# Tuning a minibinder against an RNA methyltransferase

The starting design is a 74-residue helical minibinder that rests its first and third helices against the target, 16S rRNA (uracil(1498)-N(3))-methyltransferase from Eubacteriales.

Target sequence, possibly a single domain: MLTDNEFQHIMSIQKNFIDCNIKFYKIGDNISYDLISISNSNKKFKLDVDRRTRSIALNKIKIQNRLDIPLIRVDINSPPHINLDGTKTSRNNIHIYKEGYDLKWAMNLEGFHSIYFKNTNIFNNLFIDFCKYCNIDISKLNNFQGVI

Starting binder: SLFAMAEEVASIEERLKRAPKGSPEFARLFRAAMAVIRRALRLARRLRGTQFGREGLIFFQFPGNYLKAYAKNN

All structures and binding effects described here are computed predictions, not experimental measurements.

The binder's Leu2, Phe3, Phe52 and Phe59 gather around target Phe112. Further along helix 3, binder Phe62 lies against a patch that includes target Phe7 and Tyr133. Each step makes swaps in the current lead, the best binder so far.

## Step 1: P63K

Binder Pro63, in helix 3, has no steady target contact. Is the P63K variant a stronger or weaker binder than the starting design?

Result: Stronger, by prediction, and it becomes the current lead. The new lysine hydrogen-bonds to target Tyr116, and binder Glu14 gains a salt bridge with target Lys132. Removing proline, which disrupts helices, may also steady helix 3.

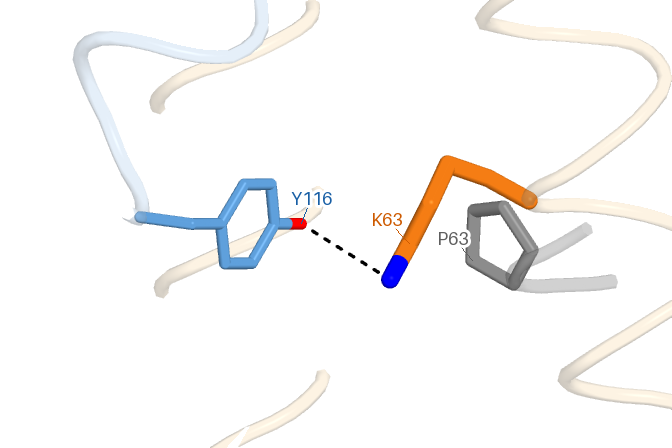
P63K beside target Tyr116, with the old side chain gray, the new one orange and the target residue blue. Throughout, dashed lines are the polar contacts of just the one model drawn; the text goes by what most predictions agree on, which may be fewer bonds.

## Step 2: E7D, F59L, F60L, F62Y

Binder Glu7 touches target Ile115, binder Phe59 and Phe60 share target Phe112, and binder Phe62 meets target Phe7, Gln8, Ile96 and Tyr133. Does binding rise after these swaps?

Result: No, predicted binding stays flat, and the lead is unchanged. Leucine at 59 keeps that position's contacts, while position 60 loses target Phe112 and position 62 loses target Ile96. These fairly conservative swaps seem tolerated together.

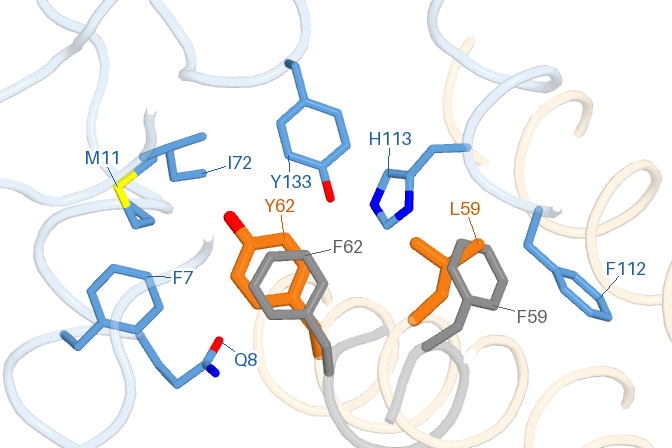
F62Y and F59L with target Phe7, Gln8, Phe112, His113 and Tyr133.

## Step 3: A6S, E13R, F60K, N74Q

Binder Ala6 and Phe60 rest on target Phe112, binder Glu13 hydrogen-bonds to target Tyr116, and the binder's terminal Asn74 grazes target Ser12. Is binding preserved, improved or reduced?

Result: Sharply reduced in the prediction, so the swaps are dropped. No reliable bound arrangement emerges. A charged lysine beside target Phe112 is one plausible cause, but no swap can be singled out.

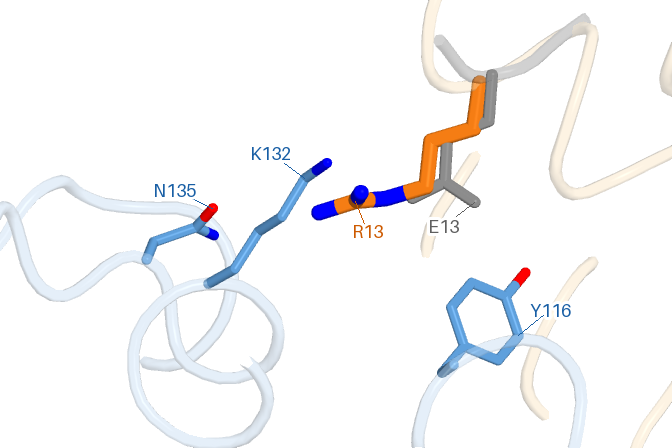
E13R laid onto the earlier design's pose, near target Tyr116, Lys132 and Asn135.

## Step 4: F3G, E14Y, N65G, Y66K

Binder Phe3 covers target Phe112 and Ile115, and binder Glu14 pairs with target Lys132. Binder Asn65 and Tyr66 meet target Gln8, the tyrosine also reaching target Met11, Ser12 and Asn135. How would these swaps change engagement?

Result: They greatly weaken predicted engagement and are discarded. The binder's placement becomes uncertain. Losing aromatic rings at both ends of the interface may contribute, as may putting flexible glycines into helices.

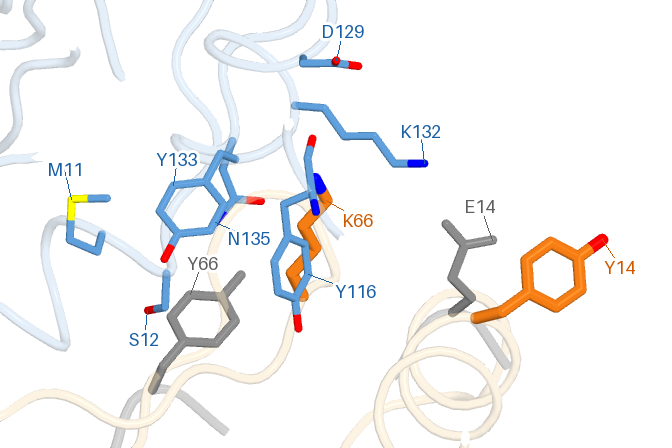
Y66K and E14Y laid onto the earlier design's pose, near target Met11, Ser12, Lys132 and Asn135.

## Step 5: A6Q, F59D, F60I, Y70W

Binder Ala6, Phe59 and Phe60 contact target Phe112, with position 59 also against target His113 and Tyr116. Binder Tyr70 touches target Ser12. Does this variant lose affinity?

Result: Yes, much of the predicted affinity is lost, and the lead stands. There is no dependable complex to inspect. Aspartate at 59 is a suspect, since burying charge among aromatic rings is costly, though it is not tested alone.

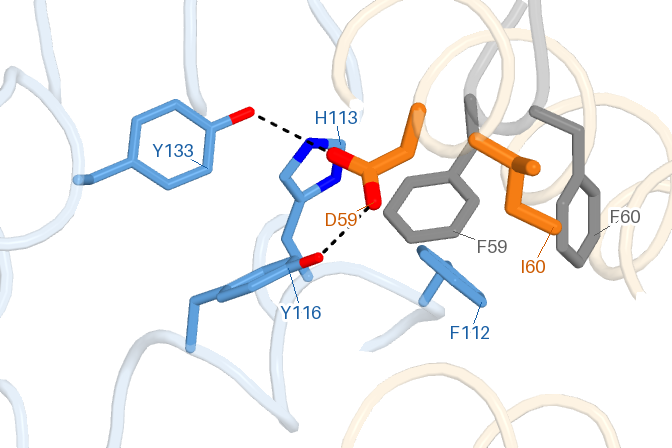
F59D and F60I with target Phe112, His113, Tyr116 and Tyr133.

## Step 6: F3Q

Binder Phe3, early in helix 1, lies across target Phe112 and Ile115. Does the F3Q variant hold on more tightly?

Result: Seemingly not; its modelled grip loosens, so phenylalanine stays. Glutamine reaches target Phe112 but not Ile115, and binder Ala6 slips off target Phe112. A polar amide probably covers this hydrophobic patch less well than a ring.

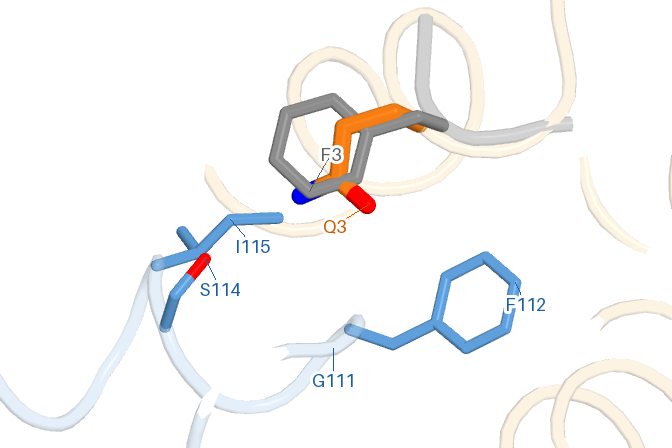
F3Q with target Gly111, Phe112, Ser114 and Ile115.

## Step 7: A6S

One helical turn along, binder Ala6 sets its methyl group against target Phe112. Is the A6S variant stronger or weaker than the current lead?

Result: Weaker, as computed, and it is not kept. Serine only brushes the ring, and binder Phe3 and Glu7 lose target Ile115, although binder Ala10 picks it up. The hydroxyl may suit this greasy surface poorly and shift helix 1.

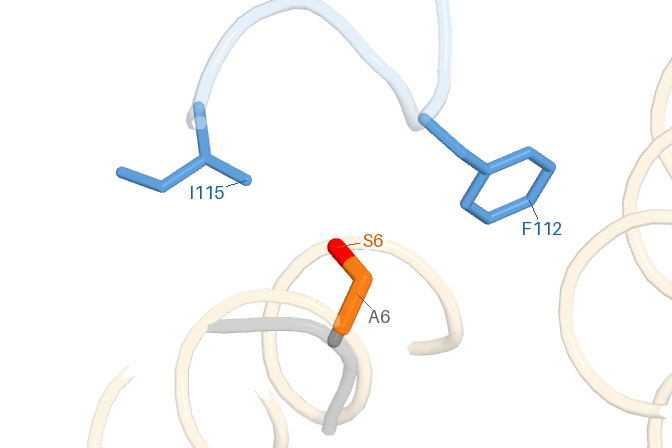
A6S with target Phe112 and Ile115.

## Step 8: V36T, I58L, F62H, K72E

Binder Ile58 leans on target Trp105 and Met107, and binder Phe62 on target Phe7, Gln8, Ile96 and Tyr133. Binder Val36 (helix 2) and Lys72 (helix 3) make no steady target contact. Does binding rise?

Result: Yes, predicted binding rises, and all four swaps enter the current lead. Histidine hydrogen-bonds to target Gln8 and Tyr133 while still touching target Ile96. Leucine keeps only target Met107, and binder Glu55 gains a hydrogen bond to the backbone of target Asn108. A ring that can satisfy polar neighbours plausibly helps, but histidine's share is not isolated.

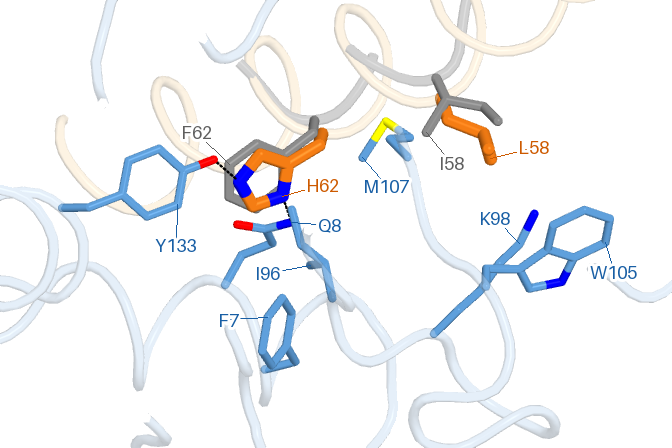
F62H and I58L with target Gln8, Ile96, Trp105, Met107 and Tyr133.

## Step 9: E14K

Binder Glu14, in helix 1, forms a salt bridge with target Lys132. Is binding preserved, improved or reduced when its charge is reversed?

Result: Preserved, in the prediction, and the lead keeps glutamate. Lysine finds no steady partner. The bridge apparently adds little, perhaps because water competes for these charges.

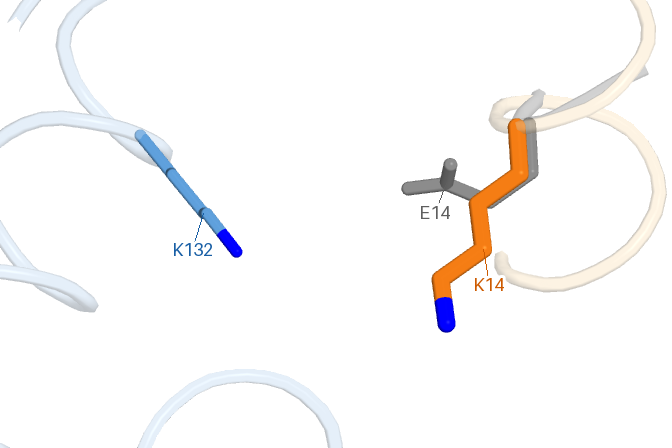
E14K with target Lys132.

## Step 10: A6V, E7Q, E14A, E55D

Binder Ala6 now only skims target Phe112 and Ile115, while binder Glu7 and Glu14 meet target Ile115 and Lys132, respectively. Binder Glu55 lies along target Met107, Asn108 and Phe112. How would these swaps change engagement?

Result: They weaken modelled engagement and are left behind. Valine contacts target Phe112, but positions 7 and 14 lose their partners, and the shorter aspartate retains only target Phe112. Binder Phe3 also leaves target Ile115, and binder His62 loses its bond to target Tyr133. The cost may be cumulative.

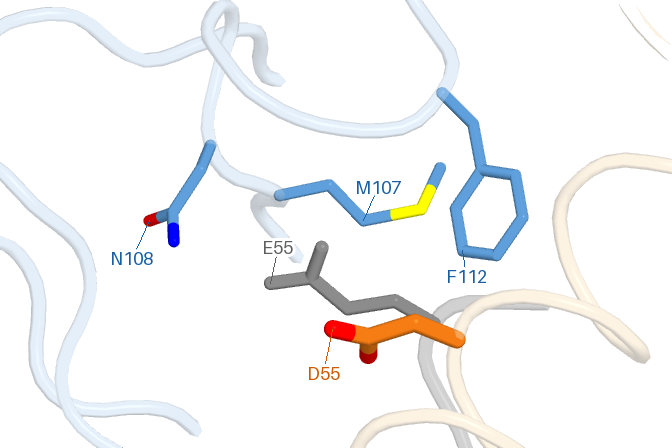
E55D with target Met107, Asn108 and Phe112.

## Step 11: F52V

Binder Phe52, early in helix 3, adjoins target Phe112. Does the F52V variant lose affinity?

Result: No, predicted affinity is preserved, and the lead stays as it is. Valine still touches target Phe112, so a smaller hydrophobe seems sufficient. Binder Arg54 loses its salt bridge with target Asp85, and binder Glu55 its bond to target Asn108, suggesting that neither link is essential.

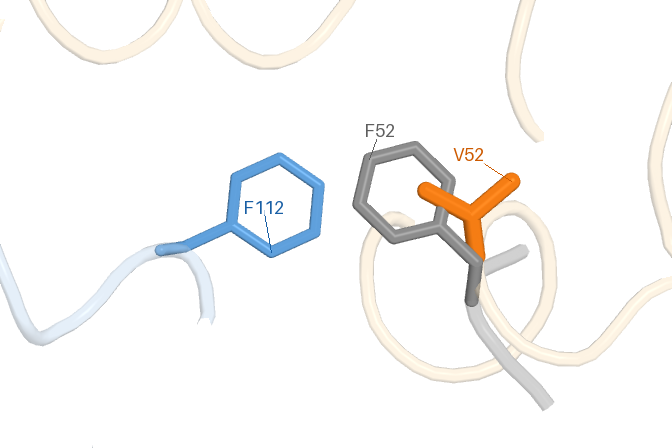
F52V with target Phe112.

## Step 12: L47Q

Binder Leu47 sits in helix 2 without a steady target contact. Does the L47Q variant hold on more tightly?

Result: Seemingly not; its computed grip stays similar, and the swap is not adopted. Glutamine also makes no lasting contact, which probably explains the indifference.

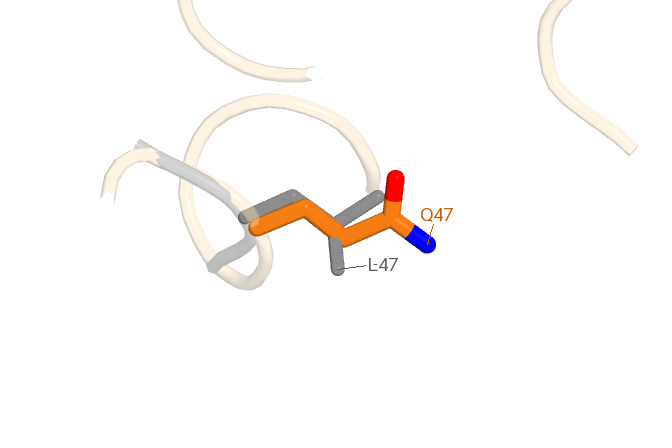
L47Q, with no target residue close enough to draw.

## Step 13: F52I, L58A, H62F, Y66F

Binder Phe52 and Leu58 touch target Phe112 and Met107, respectively. Binder His62 hydrogen-bonds to target Gln8 and Tyr133, and binder Tyr66 to target Asn135. Is this variant stronger or weaker than the current lead?

Result: Weaker, by prediction, so it is set aside. Both new phenylalanines nestle against the target but cannot make those side-chain hydrogen bonds, while isoleucine and alanine hardly reach their partners. Lost polar bonds and thinner packing could both matter.

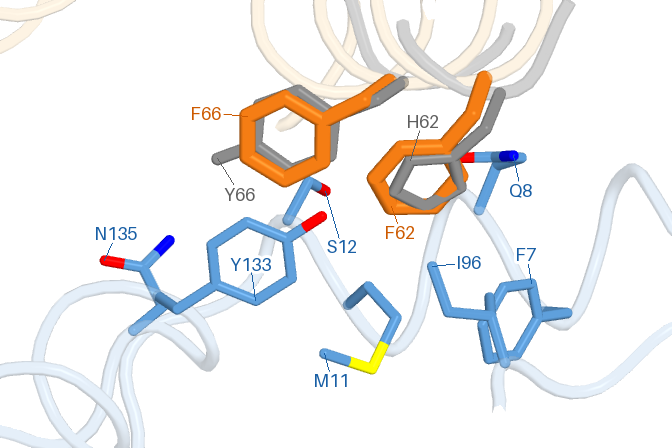
H62F and Y66F with target Gln8, Met11, Ser12, Tyr133 and Asn135.

## Step 14: L2Y, A6I, E55W, N65Y

Binder Leu2, Glu55 and, faintly, Ala6 touch target Phe112, with the glutamate also bonding to target Asn108. Binder Asn65 rests on target Gln8. Does binding rise with larger side chains here?

Result: No, predicted binding falls steeply, and the lead is retained. The new residues all contact the target, but binder Phe3 and Phe60 lose target Phe112, and the former also loses target Ile115. Added bulk may crowd out existing packing.

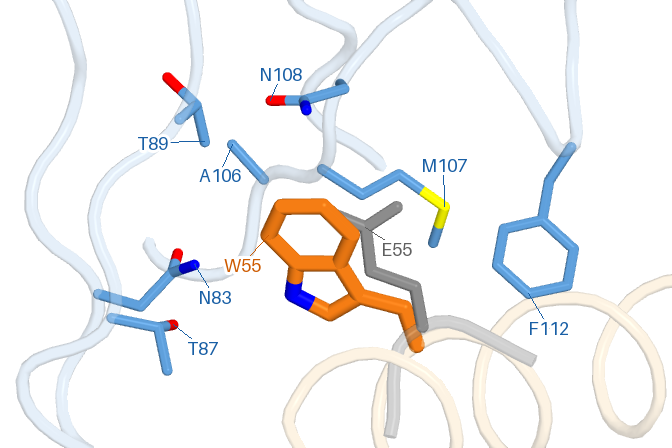
E55W with target Thr89, Met107, Asn108 and Phe112.

## Step 15: F3L, E7N, L58F, A69L

Binder Phe3 and Glu7 share target Ile115, while binder Leu58 and Ala69 meet target Met107 and Gln8, respectively. Is binding preserved, improved or reduced?

Result: Greatly reduced, as modelled, and nothing carries forward. Leucine at 3 misses target Ile115. The ring at 58 reaches target Ile96, while binder His62 loses both that residue and its bond to target Tyr133. Crowding along helix 3 may compound poorer coverage by helix 1.

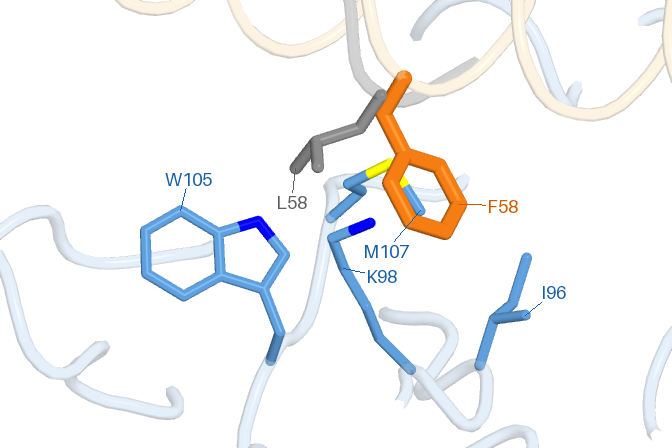
L58F with target Ile96, Lys98, Trp105 and Met107.

## Step 16: N73T

Binder Asn73, in the terminal loop, lightly brushes target His9, Ser12 and Ile13. How would N73T change engagement?

Result: It leaves predicted engagement about unchanged, and asparagine stays. Threonine hydrogen-bonds to target Ser12, but a bond from a potentially mobile tail may be worth little.

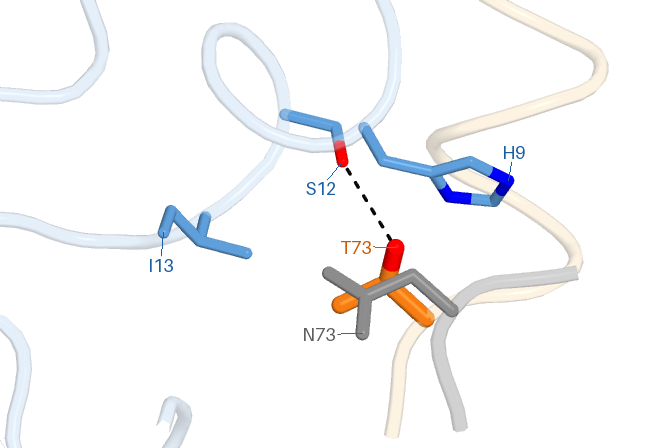
N73T with target His9, Ser12 and Ile13.

## The final design

The best design is the lead from step 8, carrying V36T, I58L, F62H, P63K and K72E. It is predicted to bind far better than the start, with a confidently modelled interface.

Final binder: SLFAMAEEVASIEERLKRAPKGSPEFARLFRAAMATIRRALRLARRLRGTQFGREGLLFFQHKGNYLKAYAENN

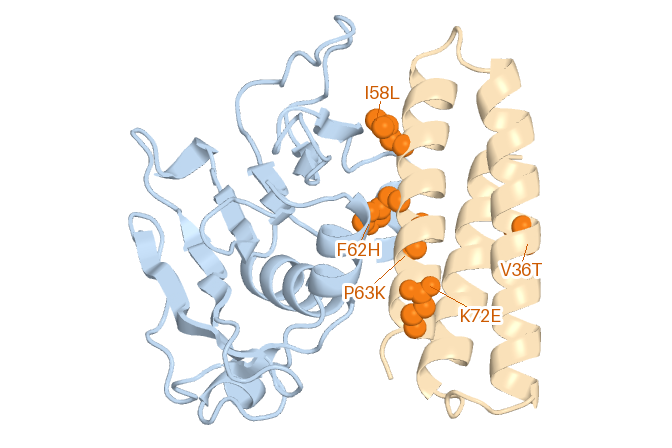
The final complex, with the target pale blue, the binder pale orange and side chains that differ from the start as orange spheres.

## What this target wants

The predictions favor close hydrophobic cover over target Phe112 and Ile115. On the binder, that means phenylalanine at 3, alanine at 6 and nonpolar side chains at 52, 59 and 60, where somewhat smaller ones appear tolerated.

They also favor hydrogen bonds from helix 3: binder Lys63 to target Tyr116, binder His62 to target Gln8 and Tyr133, and binder Tyr66 to target Asn135. Mid-sized Leu58 and Glu55 on the binder appear to suit target Met107. Among these positions, only 63 is tested alone, and its gain may partly reflect removing proline. Binder positions 14, 47 and 73 each tolerate the single swap tried there.

The predictions disfavor proline at 63 and the polar swaps at 3 and 6. Less certainly, since the swaps come in groups, they argue against charge at 59 or 60, glycine in the contacting helices and bulky rings at 55 or 58.